# Antibody Fv variants against acylphosphatase

Target, acylphosphatase: MSDRPCRRFRVTGRVQGVWFRASTRREAERLGLSGRAVNLADGSVEVVAAGPQAALDALAAWLRRGPPMARVESVDAEDHPDPGMQGFETG

Starting Fv: VH: QVQLVQSGAEVKKPGASVKVSCKASGYTFTGYSIHWVRQAPGQGLEWMGRIAPDNGVAKYAPRLQDRVTMTRDTSTSTVYMELSSLRSEDTAVYYCARNNSSSGSYWGQGTTVTVSS VL: DVVMTQSPLSLPVTLGQPASISCKSSQSLLSGFSSYGLNWFQQRPGQSPRRLILWASKRVSGVPDRFSGSGSGTDFTLKISRVEAEDVGVYYCMQNLQLTYTFGQGTRLEIK

The predicted pose of the binder on its target:
Amino acid sequence: MSDRPCRRFRVTGRVQGVWFRASTRREAERLGLSGRAVNLADGSVEVVAAGPQAALDALAAWLRRGPPMARVESVDAEDHPDPGMQGFETG
Amino acid sequence: QVQLVQSGAEVKKPGASVKVSCKASGYTFTGYSIHWVRQAPGQGLEWMGRIAPDNGVAKYAPRLQDRVTMTRDTSTSTVYMELSSLRSEDTAVYYCARNNSSSGSYWGQGTTVTVSS
Amino acid sequence: DVVMTQSPLSLPVTLGQPASISCKSSQSLLSGFSSYGLNWFQQRPGQSPRRLILWASKRVSGVPDRFSGSGSGTDFTLKISRVEAEDVGVYYCMQNLQLTYTFGQGTRLEIK
Repeated sequence: MSDRPCRRFRVTGRVQGVWFRASTRREAERLGLSGRAVNLADGSVEVVAAGPQAALDALAAWLRRGPPMARVESVDAEDHPDPGMQGFETG
Repeated sequence: QVQLVQSGAEVKKPGASVKVSCKASGYTFTGYSIHWVRQAPGQGLEWMGRIAPDNGVAKYAPRLQDRVTMTRDTSTSTVYMELSSLRSEDTAVYYCARNNSSSGSYWGQGTTVTVSS
Repeated sequence: DVVMTQSPLSLPVTLGQPASISCKSSQSLLSGFSSYGLNWFQQRPGQSPRRLILWASKRVSGVPDRFSGSGSGTDFTLKISRVEAEDVGVYYCMQNLQLTYTFGQGTRLEIK
């Protein structure tokens, strides 16, 4: 596995049931990022993305806005080991 | 290089407030949350809360939420933790820390707050 | 809140011998990426805590190979293969799967 830059984002707010994960996949694919977005039991969305730092910064900025139906309260970012995924998934 | 530098030690009386600062450098300040953790003498670590510095939204530990306020100033890359209605039990070392990193551990040096009558 | 329970709370060891610390969580720490939001910290006397392990098993850069983390679900272990004098201190587990981060009570490691 290559050791690409990789970040984990926790997105809180009204973010489940509003197409958040699908919209994140579309944006990540546009930015050339690999990873996954999943719903967590506490109502947040977890996004892990790997790729160039500039693309990760752009994804972070997009996550703060989210899709039109979302109400994003916070985006927490942290480093994450690269899981080695080649595309972007929703789960 | 990532640094978190905290304000100096404080001595306070019960009922007062204390405000501890944490100045960040060496990374994109708005890209990572800052957490506050305290440690009373001889005790373990207690998570107090975190602030997302891009919009200033904070989440606090339920036990402290009525007395703690976290704020930030993006122009100086500084976060603040204010604890009000101080009690002797609040005597502790207060740490700021950045979120997880595989490349290093990013904690401030700690700020001792002593609450005594 | 996720409750983190460590055992033992006090761990006297002989230099050169292995040490093992258990951490149990009140709910699964499994993320959607087949990883676990479990961290290990070391606090040497008089110092700030430092992270040793993230995501249950990944050593932070610069942490000696004698430290290893393992576990899954709710049961996690930190192992030191051969204890050295510099390993004296308190070890904490911490979960970061859910935003209200929580620490274990700490395990004080001392040389016999």

The site centres on a target strand running from E73 to D79, rich in acidic residues. The heavy chain (VH) lies along it and reaches R64 on a helix. The light chain (VL) meets the target's R8, R10 and R36 on other strands, and H80 and P81 in a loop.

All structures and binding outcomes here are computed, not measured. Binder residues carry VH or VL, and residues without a prefix belong to the target. Numbering is sequential along each chain and follows no antibody scheme. Each candidate is made from, and compared with, the incumbent: the best design so far, initially the starting Fv.

## 1. VL S31W

VL S31, in CDR-L1, only grazes E46. With tryptophan here, the candidate ranks worse and is dropped. The model finds no reliable placement for it, so contacts cannot explain the loss, though the large ring may lack room.

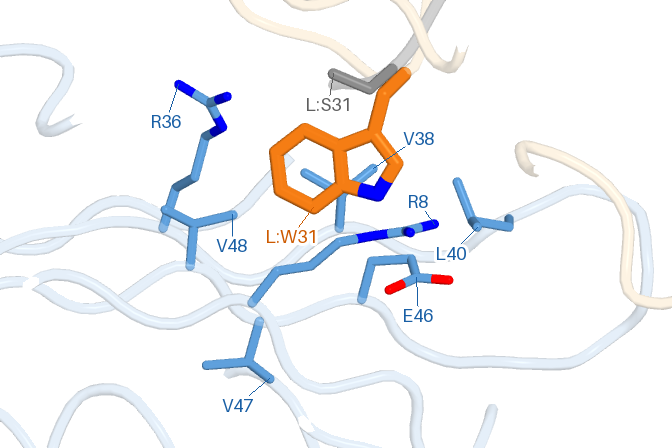
VL S31W near R36, V38 and E46, with the old side chain gray, the new one orange and target residues blue. These views use one predicted model apiece and draw its polar contacts as dashes; the text follows the consensus of the predictions, so the two can differ.

## 2. VH G31S and VH S102T

VH G31 in CDR-H1 brushes A77, and VH S102 in CDR-H3 brushes D79. The candidate ranks about level, so the incumbent stays. The serine lightly meets R64 and A77, the threonine's backbone hydrogen-bonds to D79, and VL S35 bonds to H80. Such bonds may do little more than replace bonds to water.

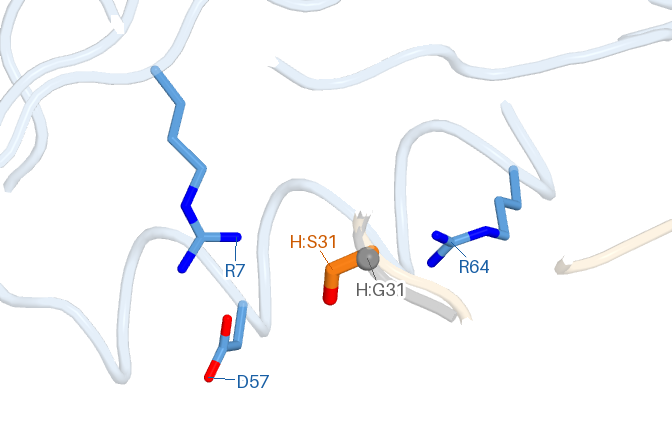
VH G31S with the target's R7, D57 and R64.

## 3. VH G31A and VH Y32N

Beside the lightly engaged VH G31, VH Y32 rests against A77 and E78 and hydrogen-bonds to D79. Predicted binding is about unchanged, and neither edit is kept. Neither new residue holds a lasting contact, and VL K58 leaves P81. The tyrosine appears dispensable in this background.

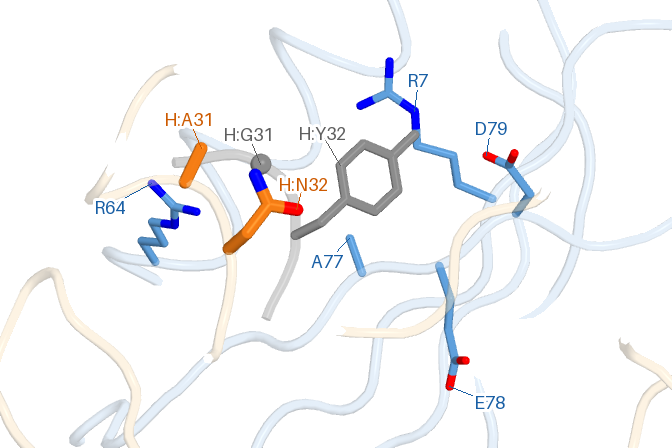
VH Y32N and VH G31A near A77, E78 and D79.

## 4. VH Y32W and VH S101R

Both edits replace residues that hydrogen-bond to D79, in CDR-H1 and CDR-H3 respectively. The result is a near tie, and the incumbent remains. Tryptophan lies against R7, A77 and E78, while arginine leans on D79 and bonds to it through its own backbone. No salt bridge forms, which may be why the added charge brings nothing.

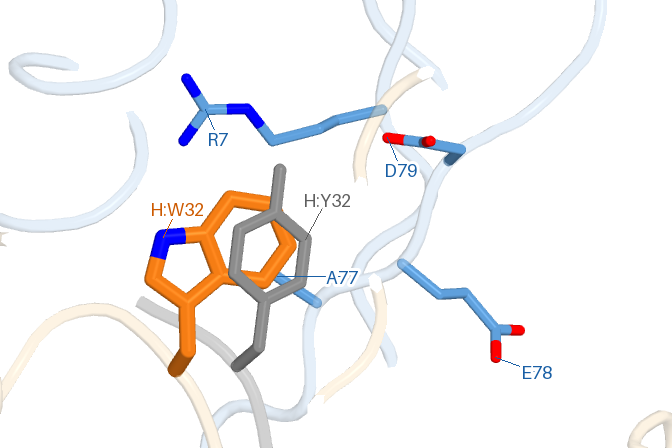
VH Y32W with R7, A77, E78 and D79.

## 5. VH Y32H and VH S103M

Histidine replaces the ring lying along A77 to D79, and methionine replaces a CDR-H3 serine with no stable contact. By the model, binding is about as likely as before, and the edits are set aside. Histidine finds no regular partner and methionine just reaches D79. VH S101 loses its bond to D79, but the VH S102 backbone gains one, possibly compensating.

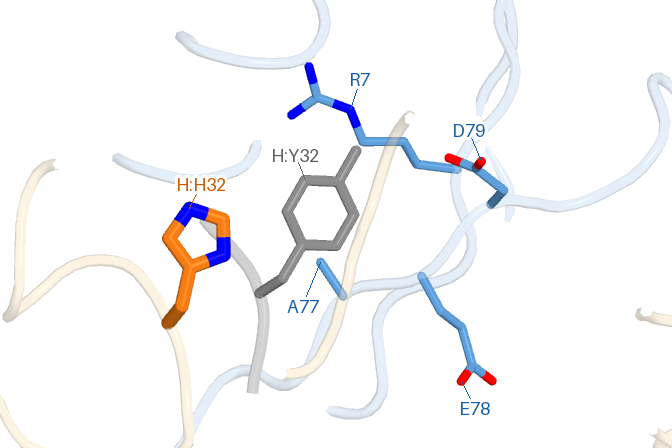
VH Y32H beside R7 and the A77 to D79 stretch.

## 6. VH N100R and VL L99Y

VH N100 in CDR-H3 sits against E78 and pairs backbone to backbone with D79, while VL L99 in CDR-L3 rests on R10. The candidate ranks alongside the incumbent and is not kept. Tyrosine retains R10 and adds packing and a hydrogen bond with D76, whereas arginine only skims D79. A gain and a loss may cancel.

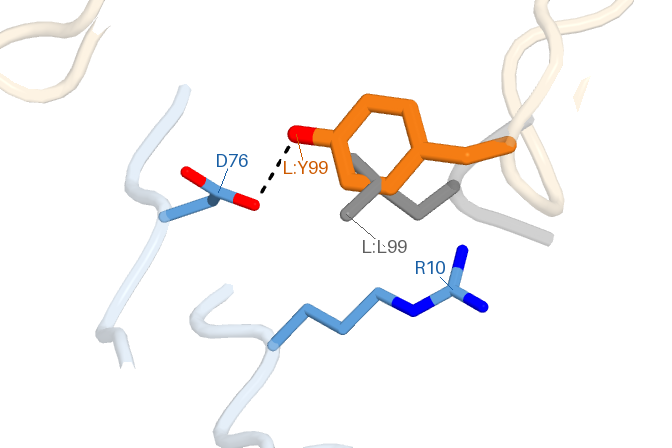
VL L99Y with R10 and D76.

## 7. VH N99G

VH N99 in CDR-H3 hydrogen-bonds to the A77 backbone and lies against E78. Removing its side chain leaves the ranking about the same, and the incumbent stands. Both contacts disappear, as does the bond from the VL N96 backbone to R10, suggesting they contribute little net benefit here.

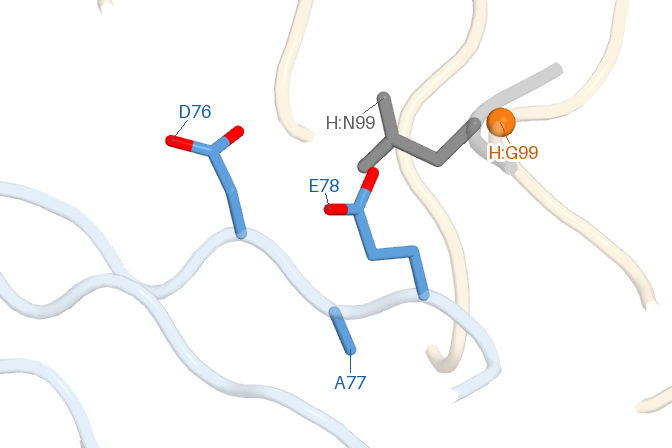
VH N99G near D76, A77 and E78.

## 8. VH N99G and VH N100D

These adjacent asparagines both touch E78 and bond to the target backbone on either side of it. Predicted binding holds steady, and the pair is not adopted. Glycine grazes E78, and aspartate keeps the backbone pairing with D79, which needs no particular side chain. New contacts from VH Y32 to R7 and VH N55 to R64 may offset lost packing, including that of VL L99 on R10.

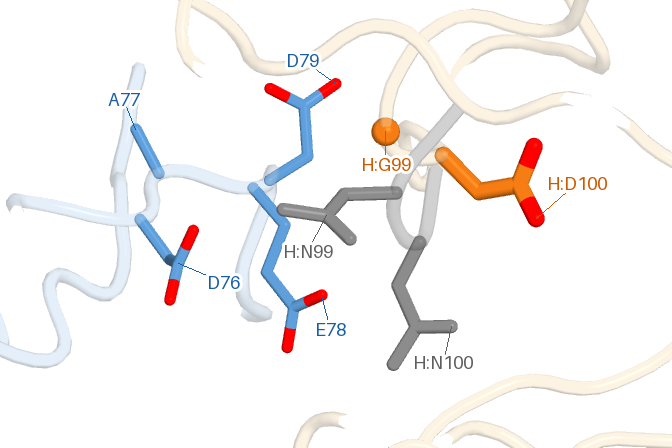
VH N100D and VH N99G along D76 to D79.

## 9. VH S33K and VL F33S

VH S33 in CDR-H1 hydrogen-bonds to D76, and VL F33 in CDR-L1 lies against R36. The edits are predicted to weaken binding greatly and are discarded. No dependable complex emerges to show why. Lysine may crowd the strand, or serine may remove useful aromatic packing, but the effects cannot be separated.

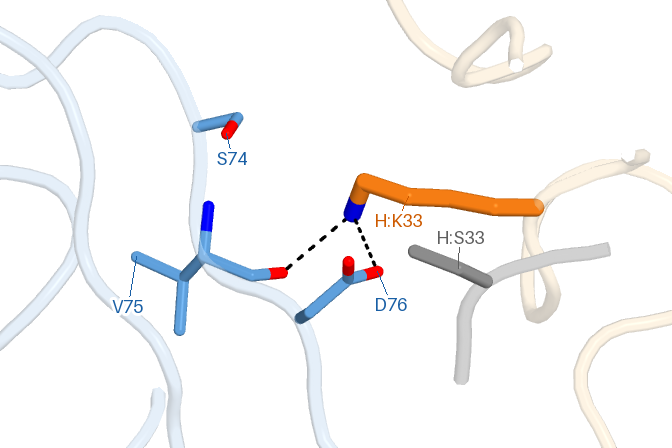
VH S33K with S74, V75 and D76.

## 10. VH N55T and VL F33Y

VH N55 in CDR-H2 bonds to the E73 backbone, and VL F33 supplies the ring against R36. This candidate ranks about even, leaving the incumbent in place. Threonine preserves the bond, tyrosine meets R36 more loosely, and VH S102 and VL W55 gain bonds with D79. Both edits retain the old chemical character, which probably explains the tolerance.

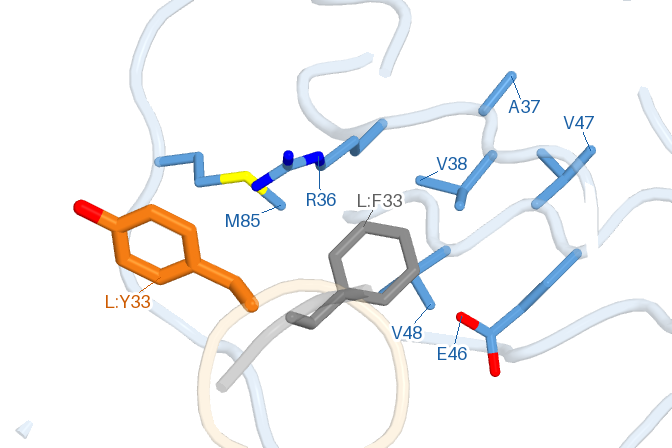
VL F33Y among R36, V38, V48 and M85.

## 11. VH T30A and VH N99R

The backbone of VH T30, in CDR-H1, bonds to R64, while VH N99 engages A77 and E78. The model sees no clear change, and neither edit goes forward. Alanine loses R64, arginine merely brushes E78, and VH Y32 lets go of E78 and D79. New bonds from VL S35 to H80 and VL W55 to the D79 backbone may make up the difference.

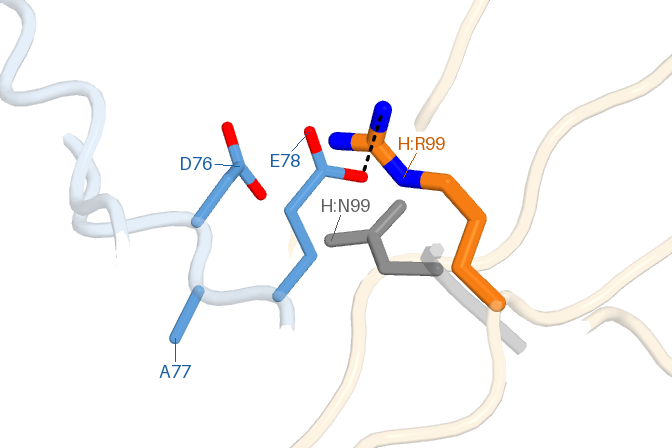
VH N99R beside D76, A77 and E78.

## 12. VH G31N and VH D54Y

VH G31 scarcely meets A77, while VH D54 in CDR-H2 lies against R64 in a salt bridge. The candidate ranks better and becomes the incumbent. Asparagine hydrogen-bonds to R64, and tyrosine spreads over R64 and S74. Elsewhere, VL S35 and VL W55 gain bonds, while VH Y32 loses its bond to D79 and VL K58 leaves P81. Ring packing and new hydrogen bonds plausibly outweigh an exposed salt bridge, though neither edit can be credited alone.

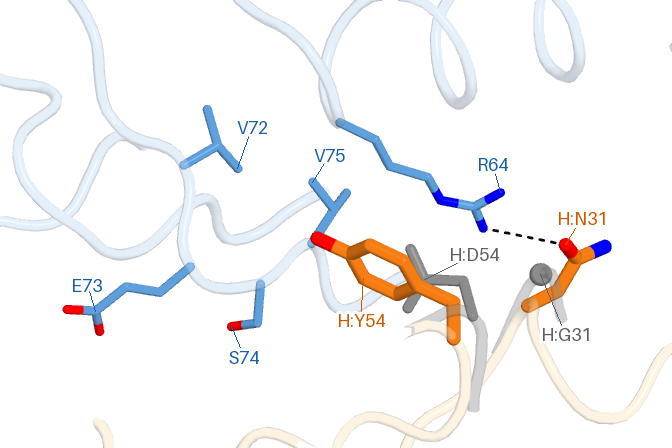
VH D54Y and VH G31N with R64, S74 and V75.

## 13. VL G37Y

VL G37 in CDR-L1 has no persistent contact with the target. Tyrosine here is predicted to strengthen binding greatly, and the edit is carried forward. The ring settles against R8, E46 and H80, with hydrogen bonds to E46 and H80. VH Y32 also engages R7 and D79, although some other contacts lapse, including the VL S35 bond to H80. The likely reason is that tyrosine fills space glycine left empty, with a hydroxyl suited to the polar surroundings.

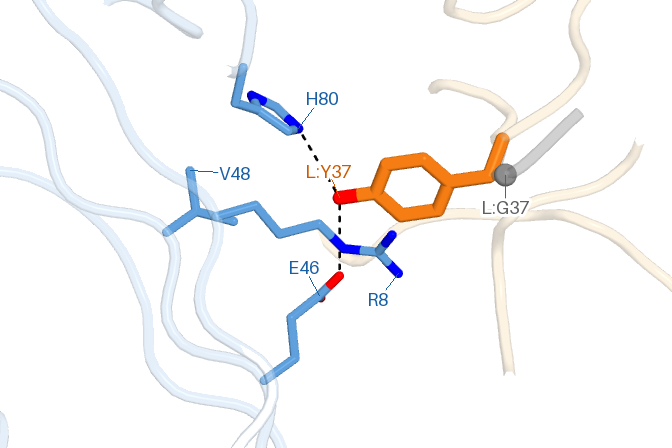
VL G37Y among R8, E46, V48 and H80.

## 14. VH S101N and VL N96D

VH S101 now lies along D79, H80 and P81, bonding to the target backbone. VL N96 in CDR-L3 bonds to E78 and, through its backbone, to R8. The candidate is more likely to bind, by the model, and takes over as incumbent. VH N101 covers much the same surface as the serine did. VL D96 adds a salt bridge with R8, which may outweigh repulsion from nearby E78, but this candidate does not separate the edits.

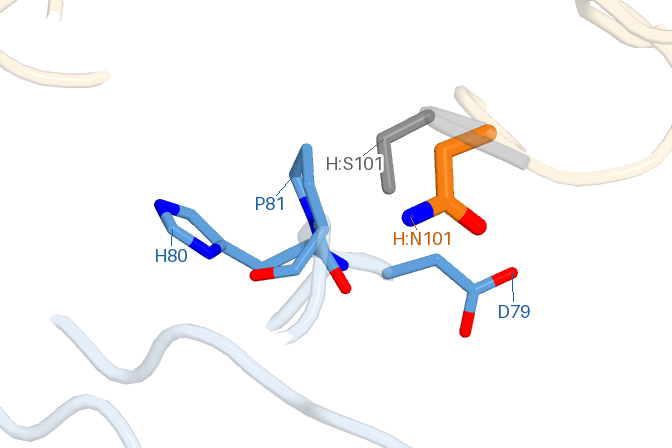
VH S101N with D79, H80 and P81.

## 15. VL G32D

VL G32 in CDR-L1 hydrogen-bonds to R36 through its backbone. With aspartate the ranking hardly moves, so glycine stays. The bond survives, and the new side chain touches V38 but approaches the similarly charged E46. Packing and repulsion may balance.

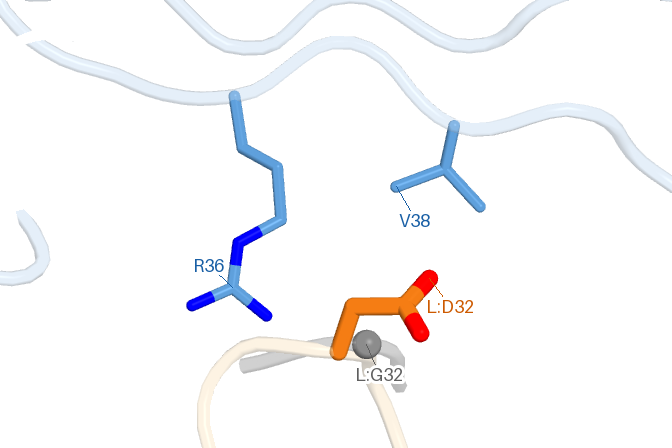
VL G32D near R36 and V38.

## 16. VH Y54D and VL Y37G

Both edits restore starting residues. VH Y54 covers R64 and V75 and bonds to the V75 backbone, while VL Y37 sits against R8 and H80 and bonds to H80. The candidate ranks far worse and is rejected. Aspartate still reaches R64 and V75, but glycine makes no stable contact, and the Fv shifts, bringing VL F33 onto V38, E89 and T90. Given candidate 13, losing VL Y37 probably accounts for much of the drop.

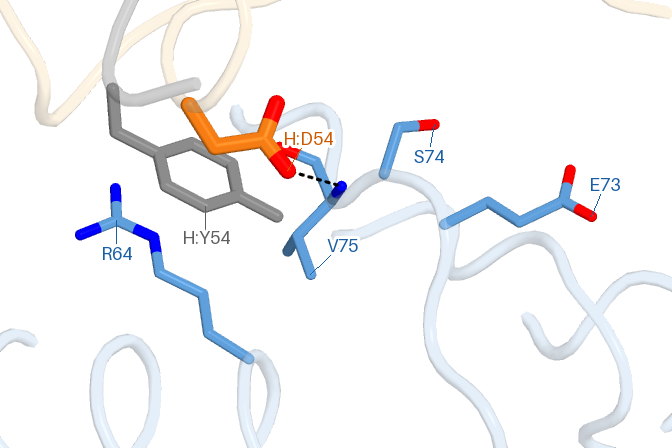
VH Y54D with R64, E73, S74 and V75.

## 17. VH Y54D and VH N99G

The ring on R64 and V75 is replaced together with VH N99, which touches and hydrogen-bonds to E78. By the model, binding becomes far less likely, and the incumbent is retained. Aspartate forms a salt bridge with R64 but loses V75, glycine only grazes E78, and VH T30 loses its bond to R64. Since VH N99G was neutral in candidate 7, the lost tyrosine is the likelier cause, although the asparagine may matter more in this background.

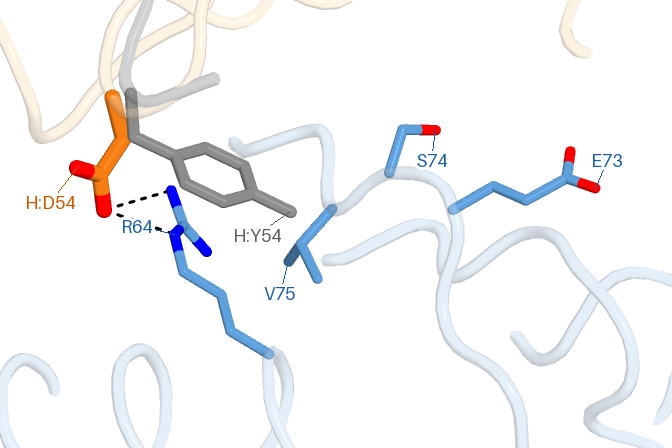
VH Y54D beside R64 and the E73 to V75 stretch.

## 18. VH N101S and VL G32D

VH N101 lies along D79 to P81 and bonds to the H80 backbone, and the VL G32 backbone bonds to R36. Predicted binding is essentially unchanged, and the edits are not kept. Serine reproduces the asparagine's contacts, while aspartate touches V38, nears E46 and loses the R36 bond. As VL G32D is neutral alone, VH position 101 seems to accept either residue, pointing indirectly to VL N96D for the gain in candidate 14.

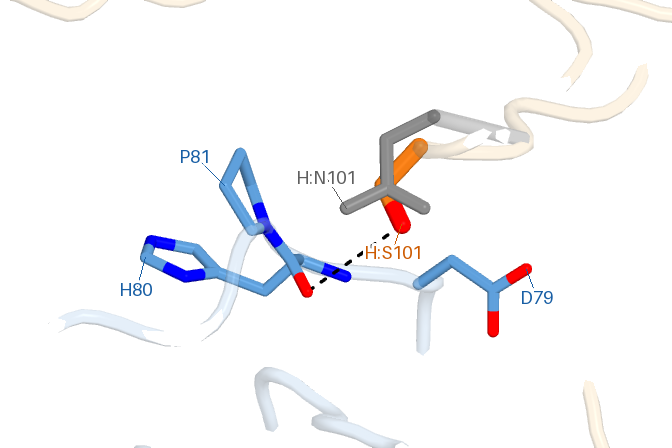
VH N101S near D79, H80 and P81.

## The best design

Candidate 14 is the best overall, ranking far better than the start, with a confidently predicted interface. It carries VH G31N, VH D54Y, VH S101N, VL G37Y and VL N96D.

Final Fv: VH: QVQLVQSGAEVKKPGASVKVSCKASGYTFTNYSIHWVRQAPGQGLEWMGRIAPYNGVAKYAPRLQDRVTMTRDTSTSTVYMELSSLRSEDTAVYYCARNNNSSGSYWGQGTTVTVSS VL: DVVMTQSPLSLPVTLGQPASISCKSSQSLLSGFSSYYLNWFQQRPGQSPRRLILWASKRVSGVPDRFSGSGSGTDFTLKISRVEAEDVGVYYCMQDLQLTYTFGQGTRLEIK

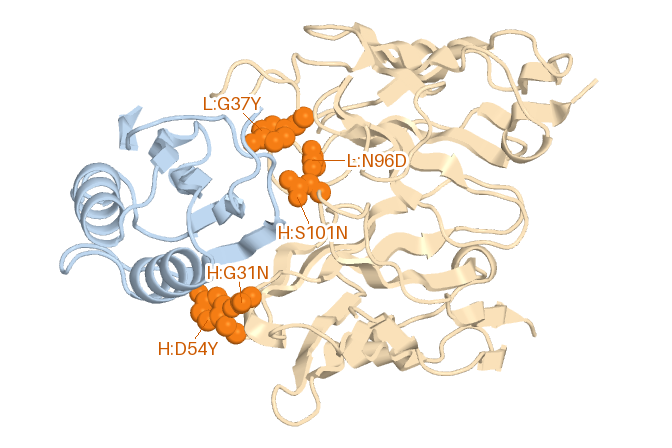
The final complex, with the target pale blue, the binder pale orange and side chains that differ from the start as orange spheres.

## What this target wants

Although the site is highly charged, the predictions favor aromatic rings that both pack and hydrogen-bond. The clearest case is tyrosine at VL 37, against R8 and H80. Tyrosine at VH 54, over R64 and V75, also appears preferable to aspartate, and aspartate at VL 96 appears to suit R8, though both conclusions rest on paired edits. Asparagine at VH 31, which ends up bonded to D57, is favored only as part of a pair.

In the modelled complex, the acidic strand is held by VH R50 and VH R98, in salt bridges with D76 and D79, and by small polar residues at VH 33 and VH 99 to 101. The predictions support keeping VH 33 small and VL 33 aromatic, since changing both is very costly. VH 32 and VH 99 to 103 tolerate varied edits in the starting background, but extra arginines in CDR-H3 bring no evident benefit.

The predictions argue against tryptophan at VL 31, against giving up the VH 54 ring for a salt bridge, and above all against leaving VL 37 without a side chain.